Biochemist: The target is a DUF3887 domain-containing protein from Frateuria: MRTSTLLALSLACIASGPGHASALGDQCLALAPKFTEAFVSGDYAGAHRELDGFARAMASPESLKSDWADMNREFGAYVSHGKPVVFQDDGRDAFIRTPMTFARRTVTVQVVCSRDTHGRIGSLAFL

The starting minibinder has 87 residues: MKKGKKYRLRFYKSKGQSNEVLNKLYNRTKQSLLRNVVDIKKEKDYLEIILEDHPIGPPAEVMAEKFEKYFKSSDKGFEKLEVEKLS

Structure prediction before any mutation:
Amino acid sequence: MRTSTLLALSLACIASGPGHASALGDQCLALAPKFTEAFVSGDYAGAHRELDGFARAMASPESLKSDWADMNREFGAYVSHGKPVVFQDDGRDAFIRTPMTFARRTVTVQVVCSRDTHGRIGSLAFL
Amino acid sequence: MKKGKKYRLRFYKSKGQSNEVLNKLYNRTKQSLLRNVVDIKKEKDYLEIILEDHPIGPPAEVMAEKFEKYFKSSDKGFEKLEVEKLS
């Protein structure tokens, strides 16, 4: 009566979740916080490096700095950001959303990772 | 209230190129939810984007320059970008 079944149950719990996301979605979930954390910390070159394709062409480190200043002016000072979630994933595009709290409102940072950009961030929106 | 400046962009697909280049740009522009983009029309041989000044974000002129940078950095799916100031 020394055999513990608790270790077996713990191992079963570790195997949860692989059927809920595509490889594209999983990759995008890893990339989203790299962008967001660089962006909020003022590492605009680092944030820009996470972008590819259209998003990379439409943004620059300078434009990201300006966007951050505009958000802090319009929405109040940055407070925190939350956990990224998969909003949509059809295997061609994965939409990842991260809530970002400012003093007067919450903004959603959306990144889209695409097969066309080898799973890298191809579109960026602030909702 | 002052009228915002307004620009019309037309991305012309290269002859023989798949219509997927128009679809790709359409989708990327929509996915980005750019505040300056007030209309997008996909036509047979080109994608039309209408830009207008918005209080948040770069002026429509600067946004048009960003689309021109995209055109110059894109593959050879587009043969021409027309930029016209409407107001």
């Amino acid at each position: 009566m020394r055999t513990s079944t608790l270790l077996a149950l713990s191992l079963a719990c570790i195997a949860s979740g692989p059927g809920h996301a595509s490889a594209l979605g999983d990759q995008c979930l890893a990339l989203a916080p790299k962008f967001t954390e660089a962006f909020v910390s003022g590492d605009y070159a680092g944030a820009h490096r996470e972008l590819d394709g259209f998003a990379r062409a439409m943004a620059s480190p300078e434009s990201l700095k300006s966007d951050w200043a505009d958000m802090n002016r319009e929405f109040g000072a940055y407070v925190s950001h939350g956990k990224p979630v998969v909003f949509q994933d059809d295997g061609r595009d994965a939409f990842i959303r991260t809530p970002m709290t400012f003093a007067r409102r919450t903004v959603t940072v959306q990144v889209v990772c695409s097969r066309d950009t080898h799973g890298r961030i191809g579109s960026l929106a602030f909702l | 209230m002052k009228k915002g400046k307004k620009y019309r962009l037309r991305f012309y697909k290269s002859k023989g190129q798949s219509n997927e280049v128009l679809n790709k740009l359409y989708n990327r522009t929509k996915q980005s939810l750019l505040r300056n983009v007030v209309d997008i029309k996909k036509e047979k041989d080109y994608l039309e984007i209408i830009l207008e000044d918005h209080p948040i974000g770069p002026p429509a002129e600067v946004m048009a320059e960003k689309f021109e940078k995209y055109f110059k950095s894109s593959d050879k799916g587009f043969e021409k970008l027309e930029v016209e100031k409407l107001s």

Where does it sit?

Structural biologist: Against a helical patch of the target, with Phe54, Ala57 and Met58, and neighboring strands bearing Asp93, Phe95, Val112 and Leu127. All structures and outcomes here are computed, not measured. Each round edits the best binder so far, the parent sequence.

Biochemist: Do Gln31Phe and Lys66Asn strengthen its hold?

Structural biologist: Gln31 hydrogen-bonds to target Asp93 and Ser123, Lys66 to target Met58's backbone. Predicted binding gets far weaker, with no reliable pose to show which edit is responsible.

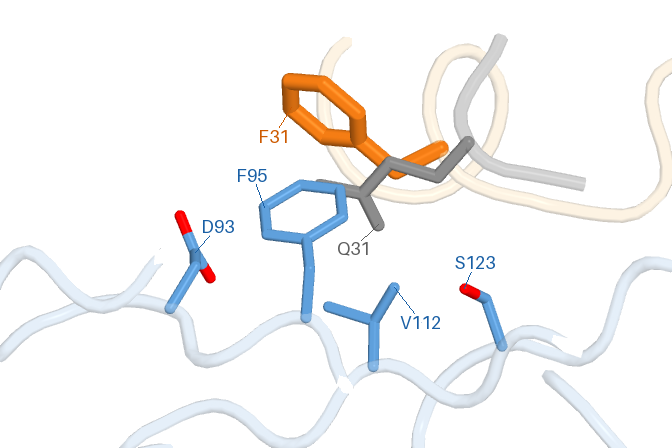
Gln31Phe, old side chain gray and new orange, with target Asp93, Phe95, Val112 and Ser123 in blue. In every panel, a dashed line is a polar contact in that particular model; a bond that most other predictions lack is treated as absent in the text.

Biochemist: With Leu34Lys, Arg35Asp and Phe67His, would binding remain the same?

Structural biologist: Loop residues Leu34 and Arg35 graze the target, while Phe67 rests on its Phe54 and Met58. Predicted binding drops sharply. Placement is uncertain, but added polarity may suit that greasy patch poorly.

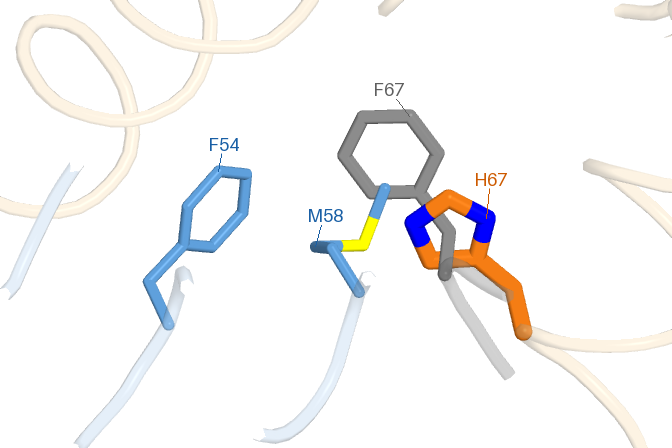
Phe67His overlaid on the parent pose, by target Phe54 and Met58.

Biochemist: Might Arg28Phe, Ile56Thr and Gly57Leu make a poorer binder?

Structural biologist: Arg28 forms salt bridges with target Asp93 and Asp116; Ile56 meets target Glu74, and Gly57 skims Asp70. Much poorer binding is expected, without a dependable pose. Phenylalanine cannot pair with acids, which may contribute.

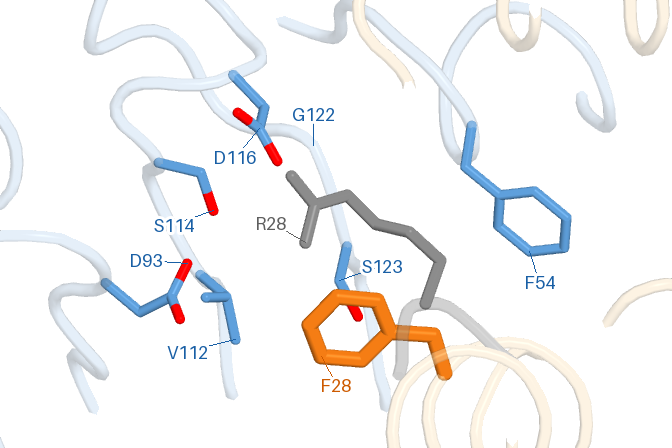
Arg28Phe near target Asp93, Ser114 and Asp116.

Biochemist: Is Ser32Ile with Lys66Met a weaker or stronger partner?

Structural biologist: Ser32 brushes target Phe54 and Ser123 through Ala125; Lys66 lies against target Met58. Far weaker, the prediction suggests, and hard to place. Isoleucine may crowd the interface.

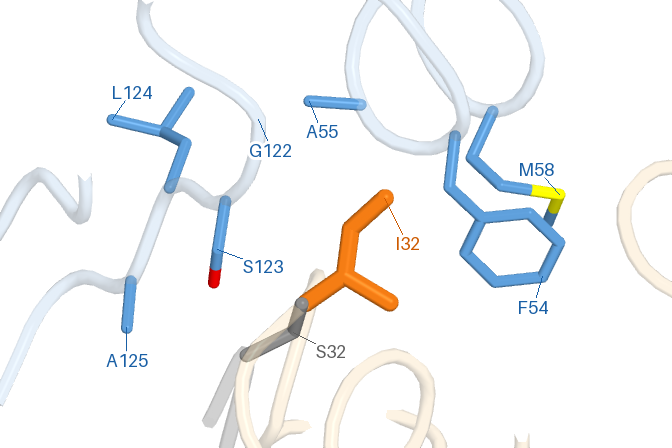
Ser32Ile among target Phe54, Ser123, Leu124 and Ala125.

Biochemist: Will Leu33Gln and Lys66Asn engage the target more strongly?

Structural biologist: Leu33 covers target Ala125 and Leu127, and Lys66 bonds to target Met58. Less strongly, by prediction. The binder shifts, leaving Gln33 on target Ala125 and Asn66 on Ala57. Binder Arg28 trades target Asp93 and Ser114 for Asp52 and Ser123, possibly a poor exchange.

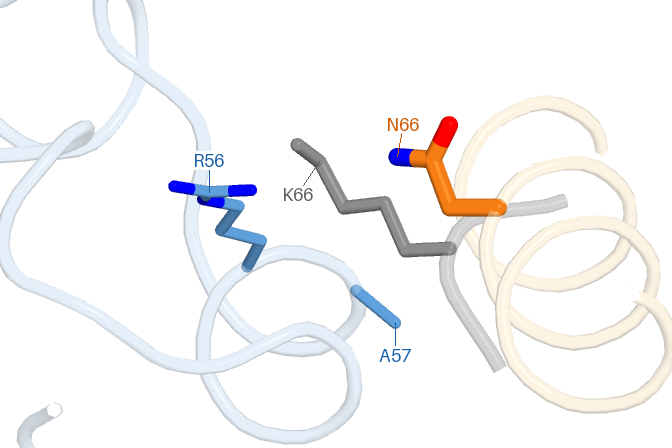
Lys66Asn by target Arg56 and Ala57, with the parent overlaid on the new pose.

Biochemist: Do Leu25Met, Gln31Tyr and Lys69Pro tighten the grip?

Structural biologist: Leu25 touches target Phe54, Gln31 meets target Phe95 and Val112, and Lys69 grazes target Ala57. Computed binding is far weaker, the pose unresolved. Proline may disrupt the second helix.

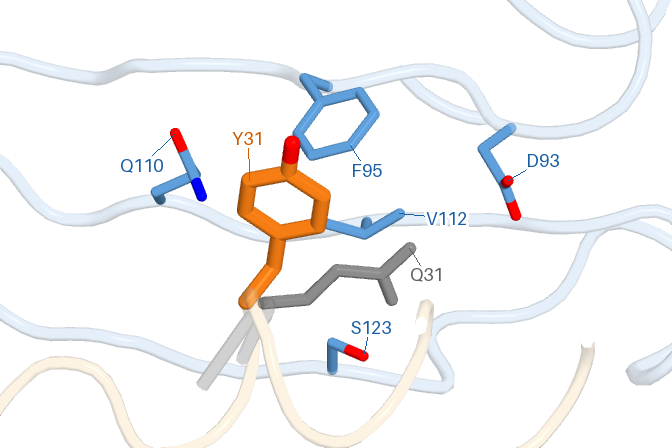
Gln31Tyr beside target Asp93, Phe95 and Val112.

Biochemist: If only Phe67Leu and Tyr70Gln differed, would binding hold steady?

Structural biologist: Both original rings lean on target Phe54. Modelled binding falls steeply, with no trustworthy placement, perhaps because that aromatic cover is lost.

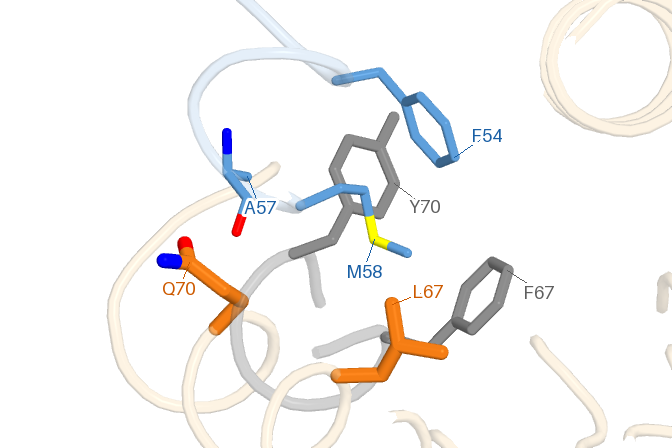
Phe67Leu and Tyr70Gln overlaid on the parent pose, by target Phe54, Ala57 and Met58.

Biochemist: Might Leu25Thr, Leu34Glu and Arg35Asn bind more poorly?

Structural biologist: Leu25 sits on target Phe54; Leu34 skims target Met58, and Arg35 target Phe75 and Phe126. Far poorer binding is expected. The binder moves, Thr25 and Asn35 make no lasting contact, and Glu34 just reaches target Leu124. Lost hydrophobic packing probably matters.

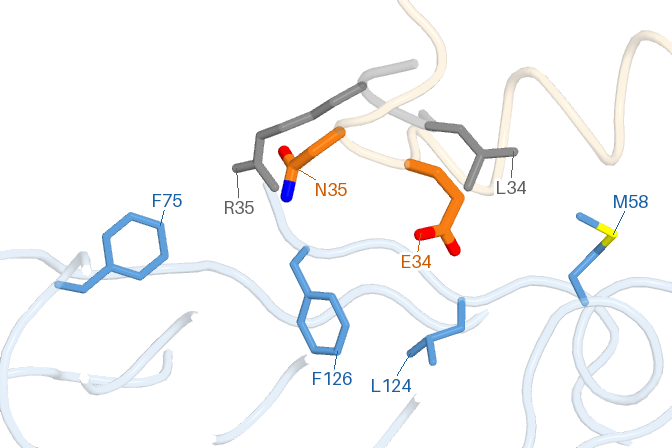
Arg35Asn and Leu34Glu with target Met58, Phe75, Leu124 and Phe126.

Biochemist: Is Lys24Thr with Phe67Leu weaker or stronger?

Structural biologist: Lys24 brushes target Asp116, and Phe67 spans target Phe54 and Met58. Weaker, as modelled. In a shifted pose, Thr24 loses contact and Leu67 meets target Phe54 and Ala57. Binder Arg28 again leaves target Asp93 and Ser114, a likely cost.

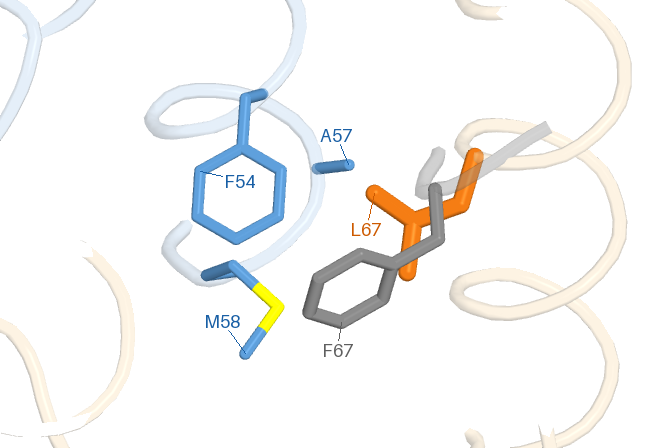
Phe67Leu by target Phe54, Ala57 and Met58, with the parent overlaid on the new pose.

Biochemist: Will Ser32Thr, Gly57Asn and Lys66Ser improve engagement?

Structural biologist: Ser32 and Gly57 touch the target lightly, while Lys66 holds its Met58. Predicted engagement is much weaker. No clear pose emerges to explain why.

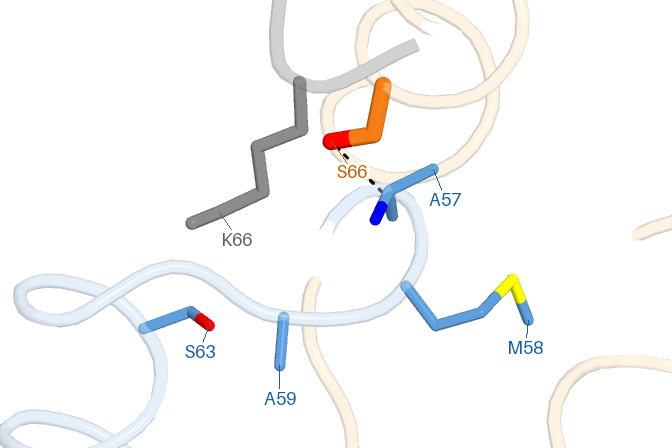
Lys66Ser near target Ala57, Met58 and Ala59.

Biochemist: Do Lys24Gln and Tyr70Glu strengthen binding?

Structural biologist: Lys24 borders target Asp116; Tyr70 covers target Phe54 and Ala57. Computed binding weakens greatly, and placement is doubtful. A charge against that nonpolar surface may be costly.

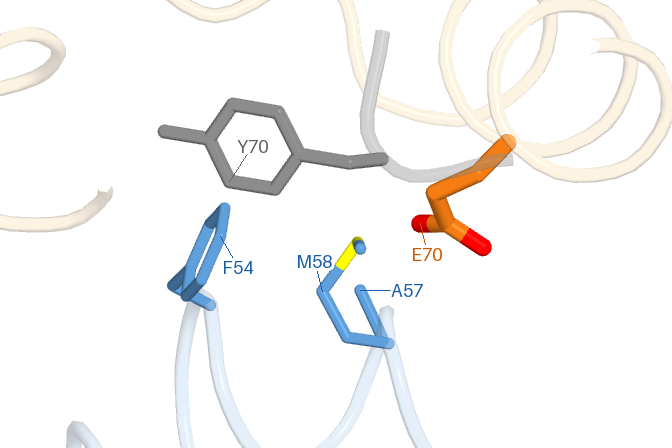
Tyr70Glu overlaid on the parent pose, by target Phe54, Ala57 and Met58.

Biochemist: With Lys24Ile and Gln31Phe, would binding stay the same?

Structural biologist: Lys24 grazes target Asp116, and Gln31 bonds to target Asp93 and Ser123. Predicted binding increases greatly, so this becomes the parent sequence. Ile24 packs against target Asp116, Phe31 against target Asp93, Phe95 and Val112, and binder Arg28 adds contacts with target Gly122 and Ser123. The ring plausibly covers the strands better, but it fared badly alongside Lys66Asn, so credit belongs to the pair.

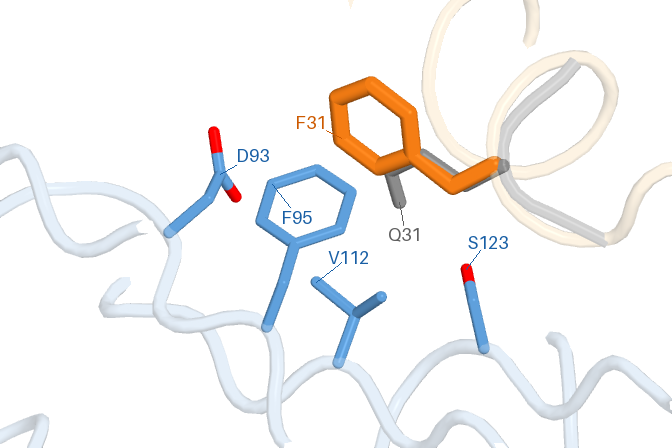
Gln31Phe with target Asp93, Phe95, Val112 and Ser123.

Biochemist: Might Ile24Pro and Arg28Lys weaken it?

Structural biologist: Both original residues contact target Asp116, and Arg28 also reaches target Asp93 and Ser114. Much poorer binding is expected, with no settled pose. Proline may distort the first helix, and lysine lacks arginine's branched hydrogen-bonding tip.

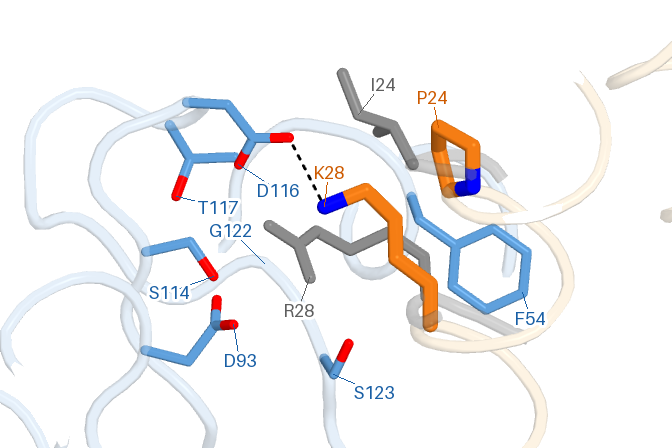
Arg28Lys and Ile24Pro near target Asp93, Ser114 and Asp116.

Biochemist: Do Arg28Gln, Phe31Trp and Ser73Pro make a weaker or stronger partner?

Structural biologist: Arg28 bridges the target's aspartates, Phe31 covers its Phe95, and Ser73 skims its Ala57. Far weaker by prediction, and not reliably placed. Lost charge, extra bulk or a helical proline could each contribute.

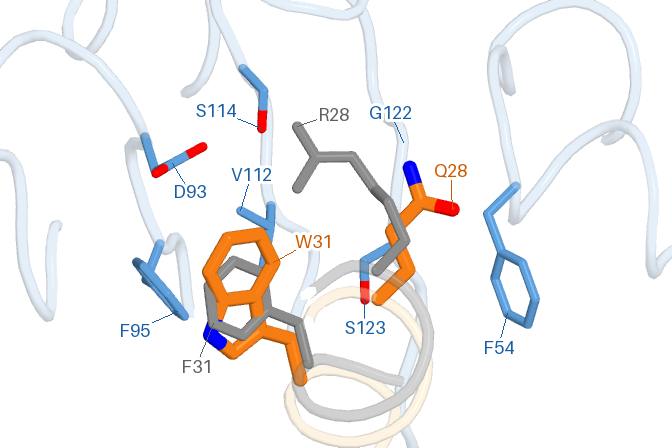
Phe31Trp and Arg28Gln by target Asp93, Phe95 and Ser114.

Biochemist: Will Glu20Gln and Met63Leu let it engage more strongly?

Structural biologist: Glu20 forms a salt bridge with target Arg92; Met63 brushes target Met58. Much less strongly, as computed, with an uncertain pose. Losing the charge pair is one possible cause.

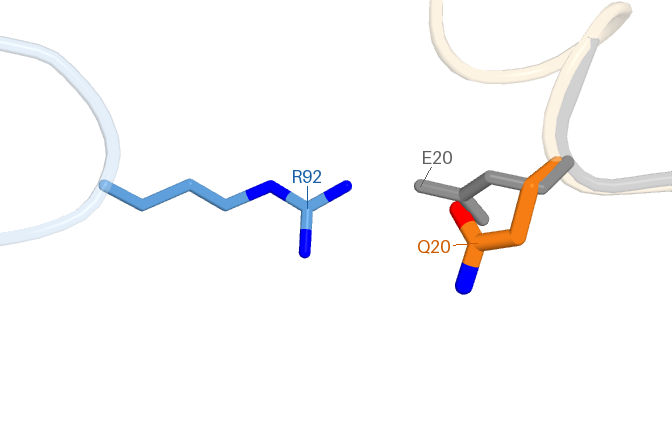
Glu20Gln overlaid on the parent pose, beside target Arg92.

Biochemist: Do Leu33Gln, Lys66Asn and Lys69Ile strengthen the hold?

Structural biologist: Leu33 contacts target Ala125 and Leu127, Lys66 target Met58, and Lys69 now target Ala57. Yes, predicted binding strengthens, and all three join the parent sequence. Gln33 keeps Leu127, Asn66 keeps the backbone bond to Met58, Ile69 rests on Ala57, and binder Leu34 gains target Phe54. Isoleucine may suit that nonpolar alanine. The other two edits fared worse earlier, but on a different parent, so Ile69's effect isn't isolated.

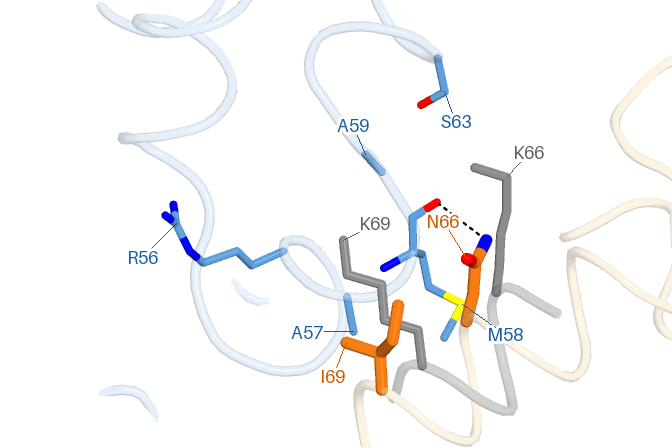
Lys66Asn and Lys69Ile along target Ala57, Met58 and Ala59.

Biochemist: With Phe31Val, Gln33Met and Ile69Trp, would binding be unchanged?

Structural biologist: Phe31 covers target Asp93, Phe95 and Val112; Gln33 meets target Leu127, and Ile69 target Ala57. Modelled binding decreases sharply. Met33 adds target Ala125 and Trp69 keeps Ala57, but Val31 misses Asp93. Binder Ile24 loses target Asp116, and Arg28 swaps target Asp93 and Ser114 for Asp52, suggesting a loosened polar anchor.

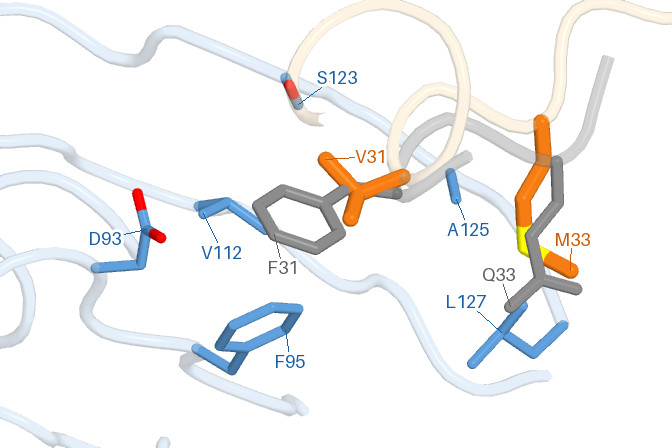
Phe31Val and Gln33Met with target Asp93, Phe95, Ala125 and Leu127.

Biochemist: Might Arg28Lys with Tyr70Phe bind more poorly?

Structural biologist: Arg28 links target Asp93, Ser114 and Asp116; Tyr70 lies on target Gly53 and Phe54. Far poorer binding is expected, without a credible pose. Lysine may not sustain that network, though tyrosine's hydroxyl could matter too.

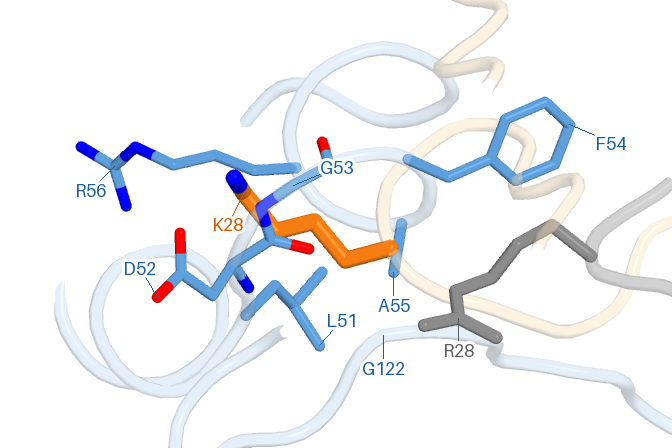
Arg28Lys overlaid on the parent pose, with target Asp52, Phe54 and Gly122.

Biochemist: Is the Arg28Lys, Asn66Val and Phe67Ile variant weaker or stronger?

Structural biologist: Arg28 holds the target's aspartates, while Asn66 and Phe67 share its Met58. Far weaker in prediction, with placement unresolved. Valine's side chain cannot hydrogen-bond, and losing the arginine and ring may compound that.

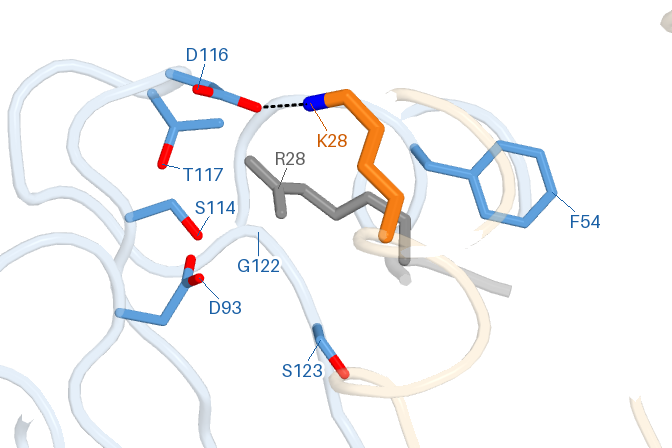
Arg28Lys among target Phe54, Asp93, Ser114 and Asp116.

Biochemist: Which design comes out best?

Structural biologist: The one carrying Lys24Ile, Gln31Phe, Leu33Gln, Lys66Asn and Lys69Ile, confidently placed and predicted to bind far better than the start: MKKGKKYRLRFYKSKGQSNEVLNILYNRTKFSQLRNVVDIKKEKDYLEIILEDHPIGPPAEVMAENFEIYFKSSDKGFEKLEVEKLS

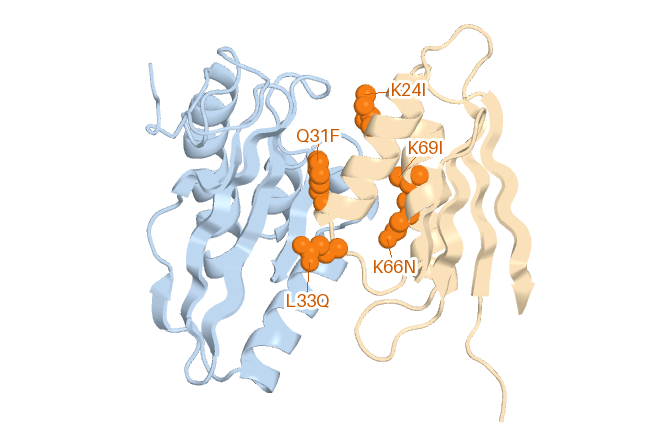
The final complex, target pale blue and binder pale orange, with changed side chains as orange spheres.

Biochemist: What does this target want from a binder?

Structural biologist: On the first helix, the predictions favor Arg28 linking target Asp93, Ser114 and Asp116, acidic Glu20 facing target Arg92, and nonpolar Ile24 together with Phe31, whose ring covers target Phe95 and Val112. Around target Phe54, Ala57 and Met58, they favor hydrophobic binder residues: Leu25, Leu34, Ile69 and the rings of Phe67 and Tyr70. Binder position 66 supplies a hydrogen-bond donor for Met58's backbone.

They disfavor variants that replace Arg28, put proline in the helices, or make that hydrophobic face smaller or more polar. Every edit comes in company, so these preferences are inferences from combinations.